User: The target is a DUF5666 domain-containing protein from a marine sediment metagenome.

Target sequence: MPQLVGEASHRVDGQMGTSTKSGKITSIRTDWEDKLLARIDVEYPNGNSSEGPAPTITDTITVTKKQSKQLALGDHIKVTTSIEKVG

Starting nanobody, numbered sequentially: QVQLVETGGGLVQAGGSLRLSCAASGNNFKYYAMGWYRQAPGKQRELVAAITPDGETNYADSVQGRFTISRDNAKNAVYLQMNSLTPEDTAVYFCNARRVAGKEPVRDARYWGQGTQVTVSS

The predicted pose of the binder on its target:
Amino acid sequence: MPQLVGEASHRVDGQMGTSTKSGKITSIRTDWEDKLLARIDVEYPNGNSSEGPAPTITDTITVTKKQSKQLALGDHIKVTTSIEKVG
Amino acid sequence: QVQLVETGGGLVQAGGSLRLSCAASGNNFKYYAMGWYRQAPGKQRELVAAITPDGETNYADSVQGRFTISRDNAKNAVYLQMNSLTPEDTAVYFCNARRVAGKEPVRDARYWGQGTQVTVSS
């Protein structure tokens, strides 16, 4: 089973708040196991290239199928990461 | 991290009923899609029933009308009521949790319980 990198295991150097990246949806597909869920791939810029396509990285994000009906290939979404101390 | 503990398995005669429970520990249970999977010896694990954070349900064809999944977000629990059991329902049943993005995407997370044996005798 994939291990979640837990909320507390992500280290943001001295920042308590949010960071936001814009990514482009490159894939929307029904989940292999649960048809009420969908998987989306989101592609982000990852540096520059003097030749050929600029490098990218891709995350896969799980949403409900209901949520996915409001999304389309090529849509740009903002991905926000928050860290909150509890206790 | 979410930890999942299943209870309620056992031996039951065909036509009988069992109720499985899955207790979840950890934060943010309301953001998890929950599911019951089963695996019989020599077979692939299959989804039996699933429930979204907002309560929408999905069932395998083989259990539709006989099994009911429900959740109680106040108790961090999910349940599987299994009625009209047949020997084909014999399997280890696993609780599963999958993090679903809310308004903001979050990294995929998927957790499994240890499983509980259900044995249906003819």

Expert: All structures and outcomes here come from comparing computed models of the complex, and none is measured.

User: What does T57W/A101T/R110H do to the nanobody?

Expert: Predicted affinity is lower. In the parent sequence, Thr57 in CDR2 grazes target Leu36. In CDR3, Ala101 hydrogen-bonds through its backbone to target Thr62 and Gln67, and Arg110 forms a salt bridge with target Glu33. Mostly neutral histidine would replace that charge poorly, but the mutant has no reliable pose to confirm this.

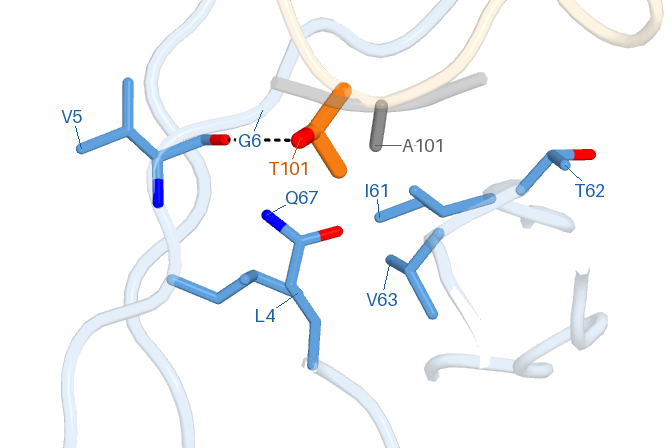
A101T near target Thr62, Val63 and Gln67, with the old side chain gray, the new one orange and target residues blue. Throughout, dashed lines are the polar contacts of just the one model drawn; only those that persist from model to model count as bonds in the text.

User: How about D54V/V100Y/D108N?

Expert: The calculation strongly disfavors it. The edits remove the charges that pair binder Asp54 with target Lys66 and binder Asp108 with target Arg39, and enlarge Val100 where it rests against target Val63. Any of these could matter, and the model cannot place the mutant with confidence.

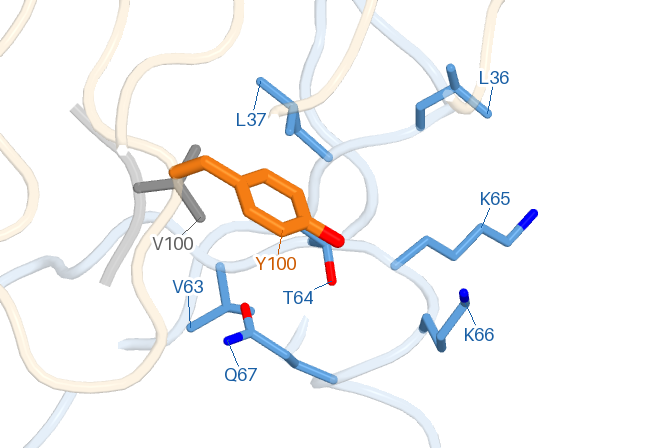
V100Y laid onto the parent's pose, near target Val63, Thr64 and Gln67.

User: And P53T/D108W?

Expert: The prediction is about level, so the parent sequence stays. Thr53, like the proline, only brushes target Thr64. Trp108 gives up the aspartate's bonds to target Arg39 and Thr62. The binder shifts, however, bringing its Val100 against target Thr64 and its Gly102 into a backbone hydrogen bond with target Thr62, which may compensate.

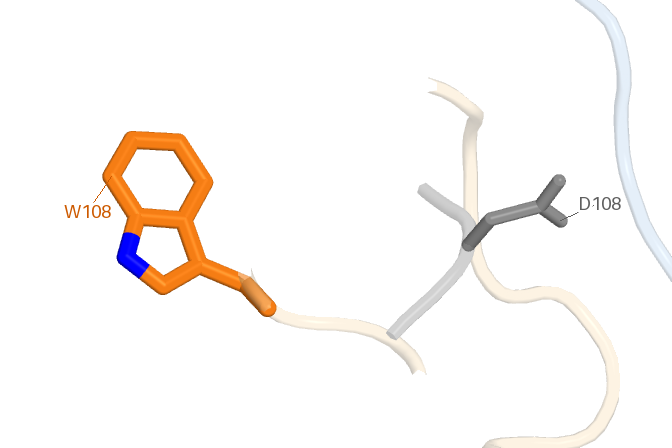
D108W with the old binder laid onto the new pose and no target residue close enough to draw.

User: What happens with R98S/A101L/R110Q?

Expert: It is expected to hurt. Binder Arg98 lies against target Leu37, and it and Arg110 pair with target Asp31 and Glu33 respectively. Neutral replacements cannot keep those salt bridges, while leucine adds bulk where Ala101's backbone meets the target. The new pose is too uncertain to assign blame.

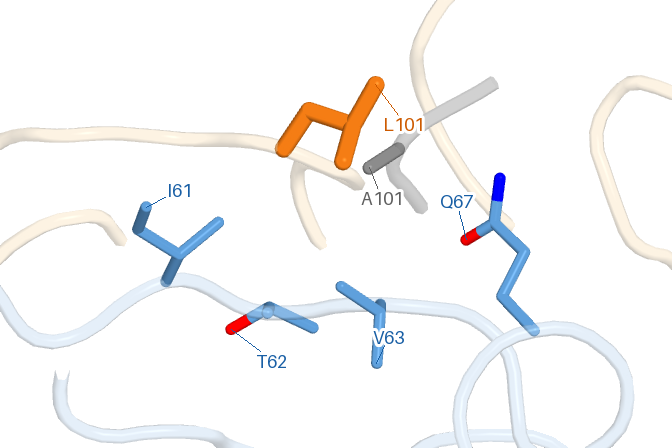
A101L beside target Ile61, Thr62, Val63 and Gln67.

User: What about E56Y/D108Q/A109Y?

Expert: This mutant comes out behind in the prediction, with no dependable pose. Binder Glu56 leans on target Leu36, Asp108 pairs with target Arg39, and Ala109 has no lasting contact. The lost charge or the two added rings could be responsible.

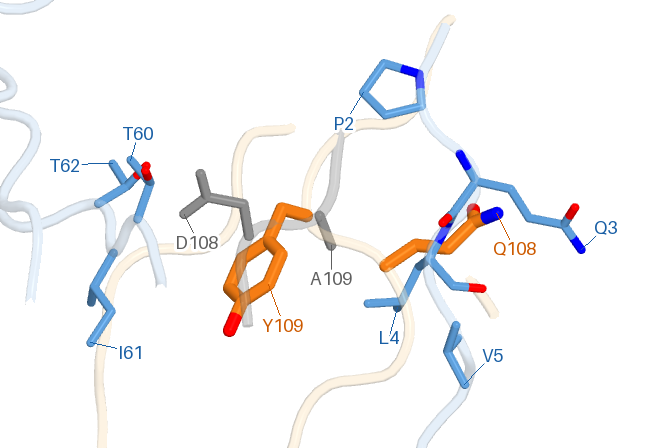
D108Q/A109Y laid onto the parent's pose, near target Thr60, Ile61 and Thr62.

User: How does T57Y/R99Y fare?

Expert: Predicted affinity is essentially unchanged, and neither edit is kept. Tyr57 still only skims target Leu36, while Tyr99 trades the arginine's salt bridge with target Glu7 for a faint touch on target Thr62. Binder Val106 gains contact with target Ile61 as binder Glu56 leaves target Leu36. The Glu7 bridge appears dispensable.

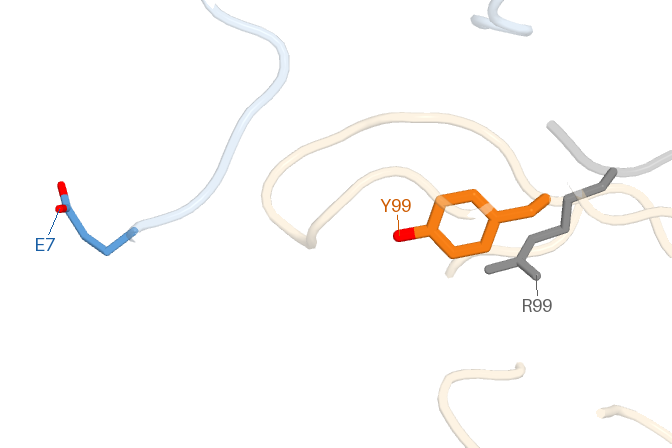
R99Y near target Glu7.

User: And V100H/A101E?

Expert: The predicted effect is strongly negative. The binder's Val100 and Ala101 fit closely along the target strand at Thr62 and Val63. Larger, polar side chains may be hard to bury there, though without a trustworthy pose that remains an inference.

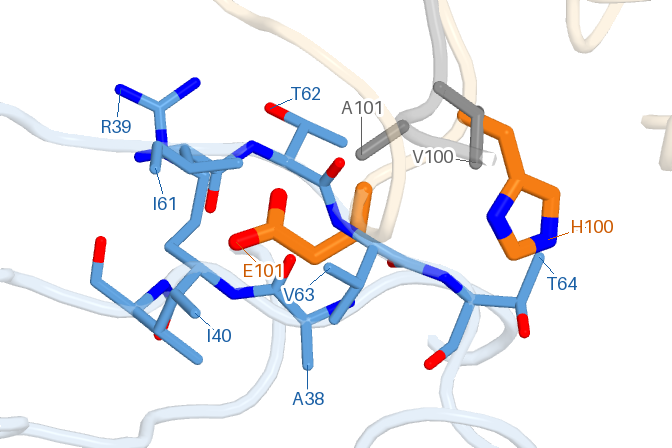
V100H/A101E laid onto the parent's pose, near target Ile61, Thr62, Val63 and Thr64.

User: What does E56Q/R98W/R99V give?

Expert: Lower predicted affinity, and no settled pose. Gln56 is a mild change beside target Leu36, but replacing the arginines removes salt bridges to target Asp31 and Glu7. Since an earlier mutant tolerates losing Arg99, the bulky Trp98 is a plausible suspect.

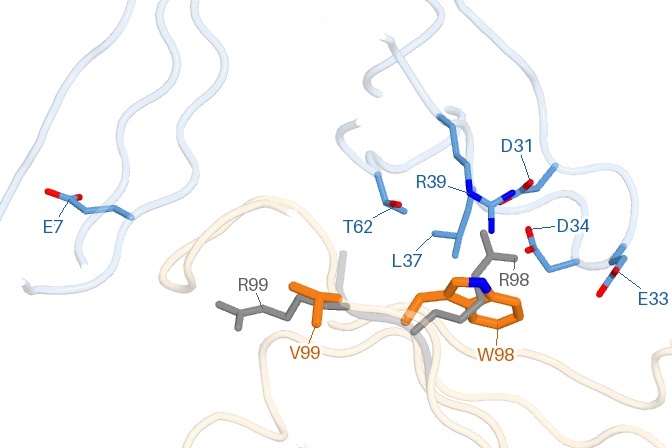
R98W/R99V near target Glu7, Asp31, Leu37 and Arg39.

User: What about R98W/E104L/P105R?

Expert: It is disfavored by the calculation. Binder Glu104 and Pro105 have no stable contacts to lose, whereas Arg98 reaches target Asp31 and Leu37. Trp98 may again fit poorly, but it is never tested alone and this pose is also unreliable.

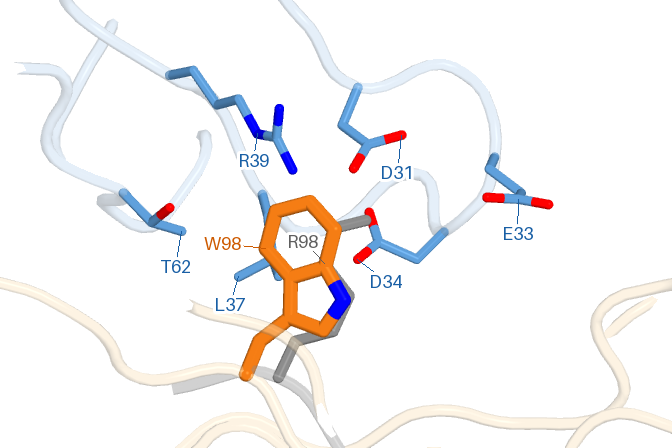
R98W among target Asp31, Leu37 and Arg39.

User: How does N58D/R107P do?

Expert: It comes out ahead in the prediction and becomes the parent sequence. In CDR2, Asn58 touches target Lys35 and Leu36, while Asp58 keeps only Leu36. In CDR3, Pro107 loses the arginine's slight contact with target His10. These contacts do not explain the gain, though proline may usefully stiffen the loop.

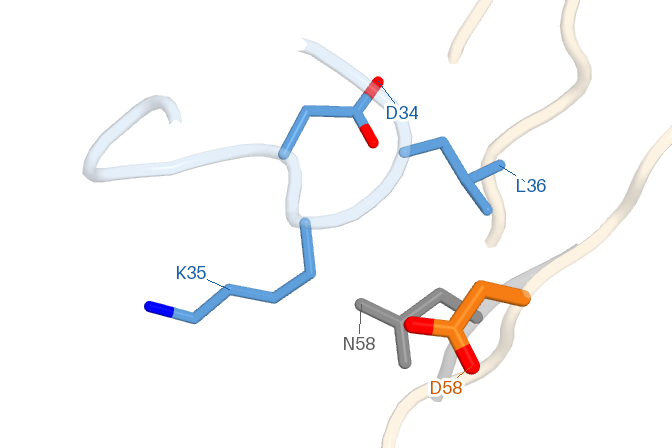
N58D beside target Asp34, Lys35 and Leu36.

User: From there, what does A33R/G102E/K103R do?

Expert: Predicted affinity falls. In CDR1, Arg33 keeps the alanine's contact with target Leu37 and adds a salt bridge to target Asp34. The pose shifts: position 102 goes from grazing target Val5 and Gly6 to grazing Ile61 and Thr62, and position 103 moves from near target Thr80 onto Val79. The added contacts leave the loss unexplained, although replacing glycine could restrict the loop.

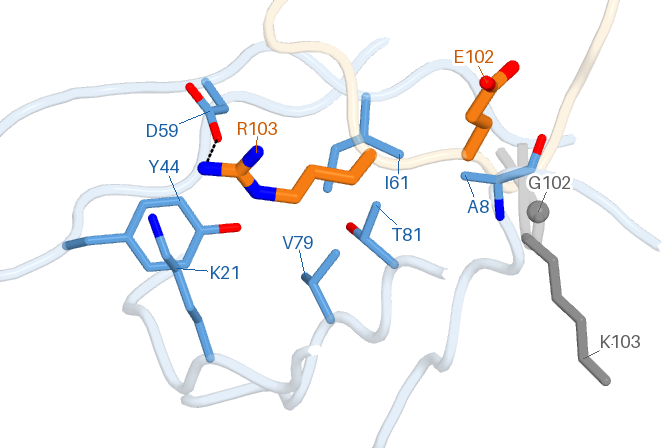
G102E/K103R with the old binder laid onto the new pose, near target Ile61, Val79 and Thr81.

User: And K103E/P105A/D108S?

Expert: The predicted effect is positive, and these edits carry forward. Glu103 drops the lysine's faint contacts. Asp108 has no steady partner in the current parent sequence, but in the shifted pose Ser108 hydrogen-bonds to target Thr60 and Thr62, using both backbone and hydroxyl. Ala105, where proline only brushed the surface, meets target Val79 and bonds to Thr80's backbone.

Binder Val100, Ala101 and Pro107 also gain contacts with target Thr62, Gln67 and Val79 respectively. CDR3 seems to settle along the target's strands, though no single edit can be credited.

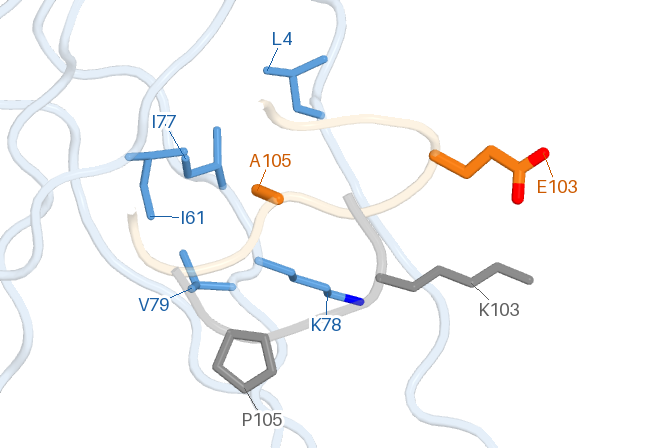
K103E/P105A with the old binder laid onto the new pose, near target Ile61, Ile77 and Val79.

User: What about E103D/A105P/R110K?

Expert: That is expected to hurt. Asp103, like the glutamate, makes no stable contact, and Lys110 preserves the salt bridge to target Glu33. Pro105 retains the backbone bond to target Thr80 but loses the alanine's contact with target Val79, the clearest candidate for the decline.

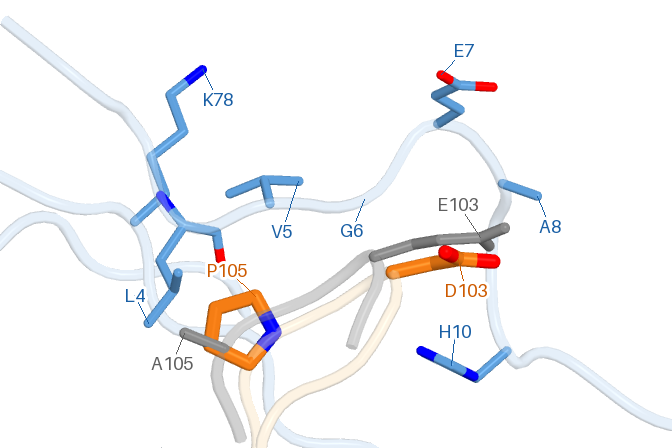
E103D/A105P near target Glu7, His10 and Lys78.

User: How does E104D/A105T/S108R compare?

Expert: It comes out behind in the prediction. The pose shifts, and position 104 leaves target Thr80 to bond with target Arg39, Thr60 and Thr62. Meanwhile Thr105 and Arg108 lose their predecessors' strand contacts, binder Val100, Ala101 and Pro107 lose their recent gains, and binder Glu103 approaches the like-charged target Asp59. The new salt bridge apparently cannot repay this rearrangement.

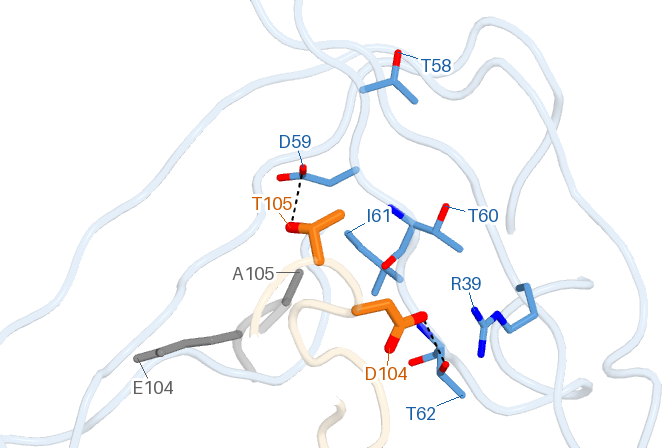
E104D/A105T with the old binder laid onto the new pose, near target Arg39, Thr60 and Thr62.

User: And E56V/E104I/S108N?

Expert: Predicted affinity is much lower. Val56 scarcely reaches target Leu36, and Ile104 touches target Ala8 instead of Thr80. Asn108 loses the serine's hydrogen bonds to target Thr60 and Thr62, while binder Ala105 and Pro107 leave target Val79. Asparagine's longer amide may be unable to stand in for a short hydroxyl here, though the other edits may contribute.

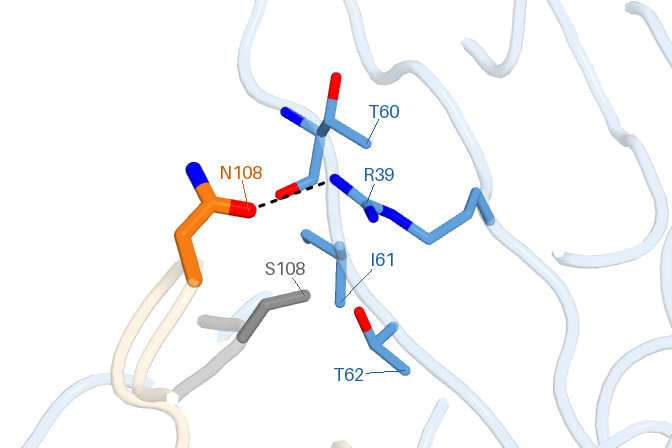
S108N beside target Arg39, Thr60 and Thr62.

User: What does R98N/A105F/S108T do?

Expert: The calculation favors it, so it replaces the parent sequence. Phe105 keeps the backbone bond to target Thr80 and extends beyond Val79 to target Ile61, Val63, Leu71 and Ile77, a hydrophobic pocket well suited to an aromatic ring. Thr108 preserves the serine's hydrogen bonds. Asn98 gives up the salt bridge to target Asp31 but stays on Leu37, and hydrogen-bonds to target Arg39 where arginine faced a like charge.

Elsewhere, binder Val100 gains target Thr64, framework Tyr37 touches target Glu33 without its former hydrogen bond, and binder Arg110 nears target Arg39. Filling the pocket plausibly drives the gain, but that edit is not isolated.

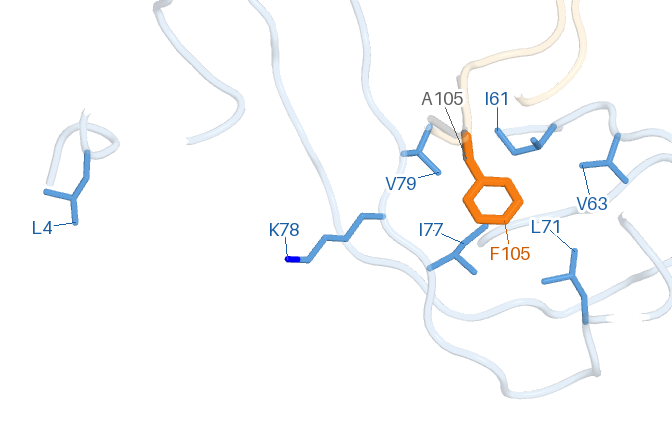
A105F among target Ile61, Val63, Leu71, Ile77 and Val79.

User: Which design is best overall, and what does this target want?

Expert: That last mutant, with a confidently modelled interface and far higher predicted affinity than the start. It carries N58D/R98N/K103E/P105F/R107P/D108T: QVQLVETGGGLVQAGGSLRLSCAASGNNFKYYAMGWYRQAPGKQRELVAAITPDGETDYADSVQGRFTISRDNAKNAVYLQMNSLTPEDTAVYFCNANRVAGEEFVPTARYWGQGTQVTVSS

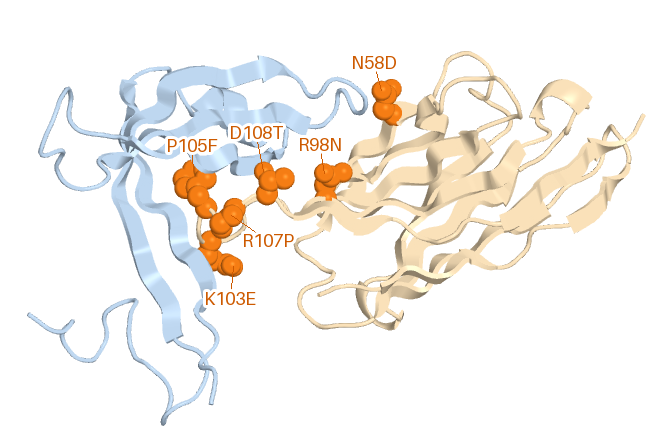
The final complex, with the target pale blue, the binder pale orange and side chains that differ from the start as orange spheres.

The predictions favor a CDR3 that bonds to the target's strands and fills the hydrophobic pocket between them. That means phenylalanine at binder position 105, Pro107 against target Val79, and serine or threonine at 108 for target Thr60 and Thr62. Compact Val100 and Ala101 follow target Thr62 to Thr64, Glu104 bonds to target Thr80, and neutral Asn98 suits target Arg39.

Around this core, the favored design keeps binder Asp54 paired with target Lys66, Arg110 with target Glu33, Ala33 against target Leu37, and CDR2 over target Leu36.

The calculations disfavor mutants with larger residues at 100 or 101, tryptophan at 98, or asparagine, glutamine or arginine at 108, although each comes with other edits. They also give no reward for the mutants that add a salt bridge while displacing the binder.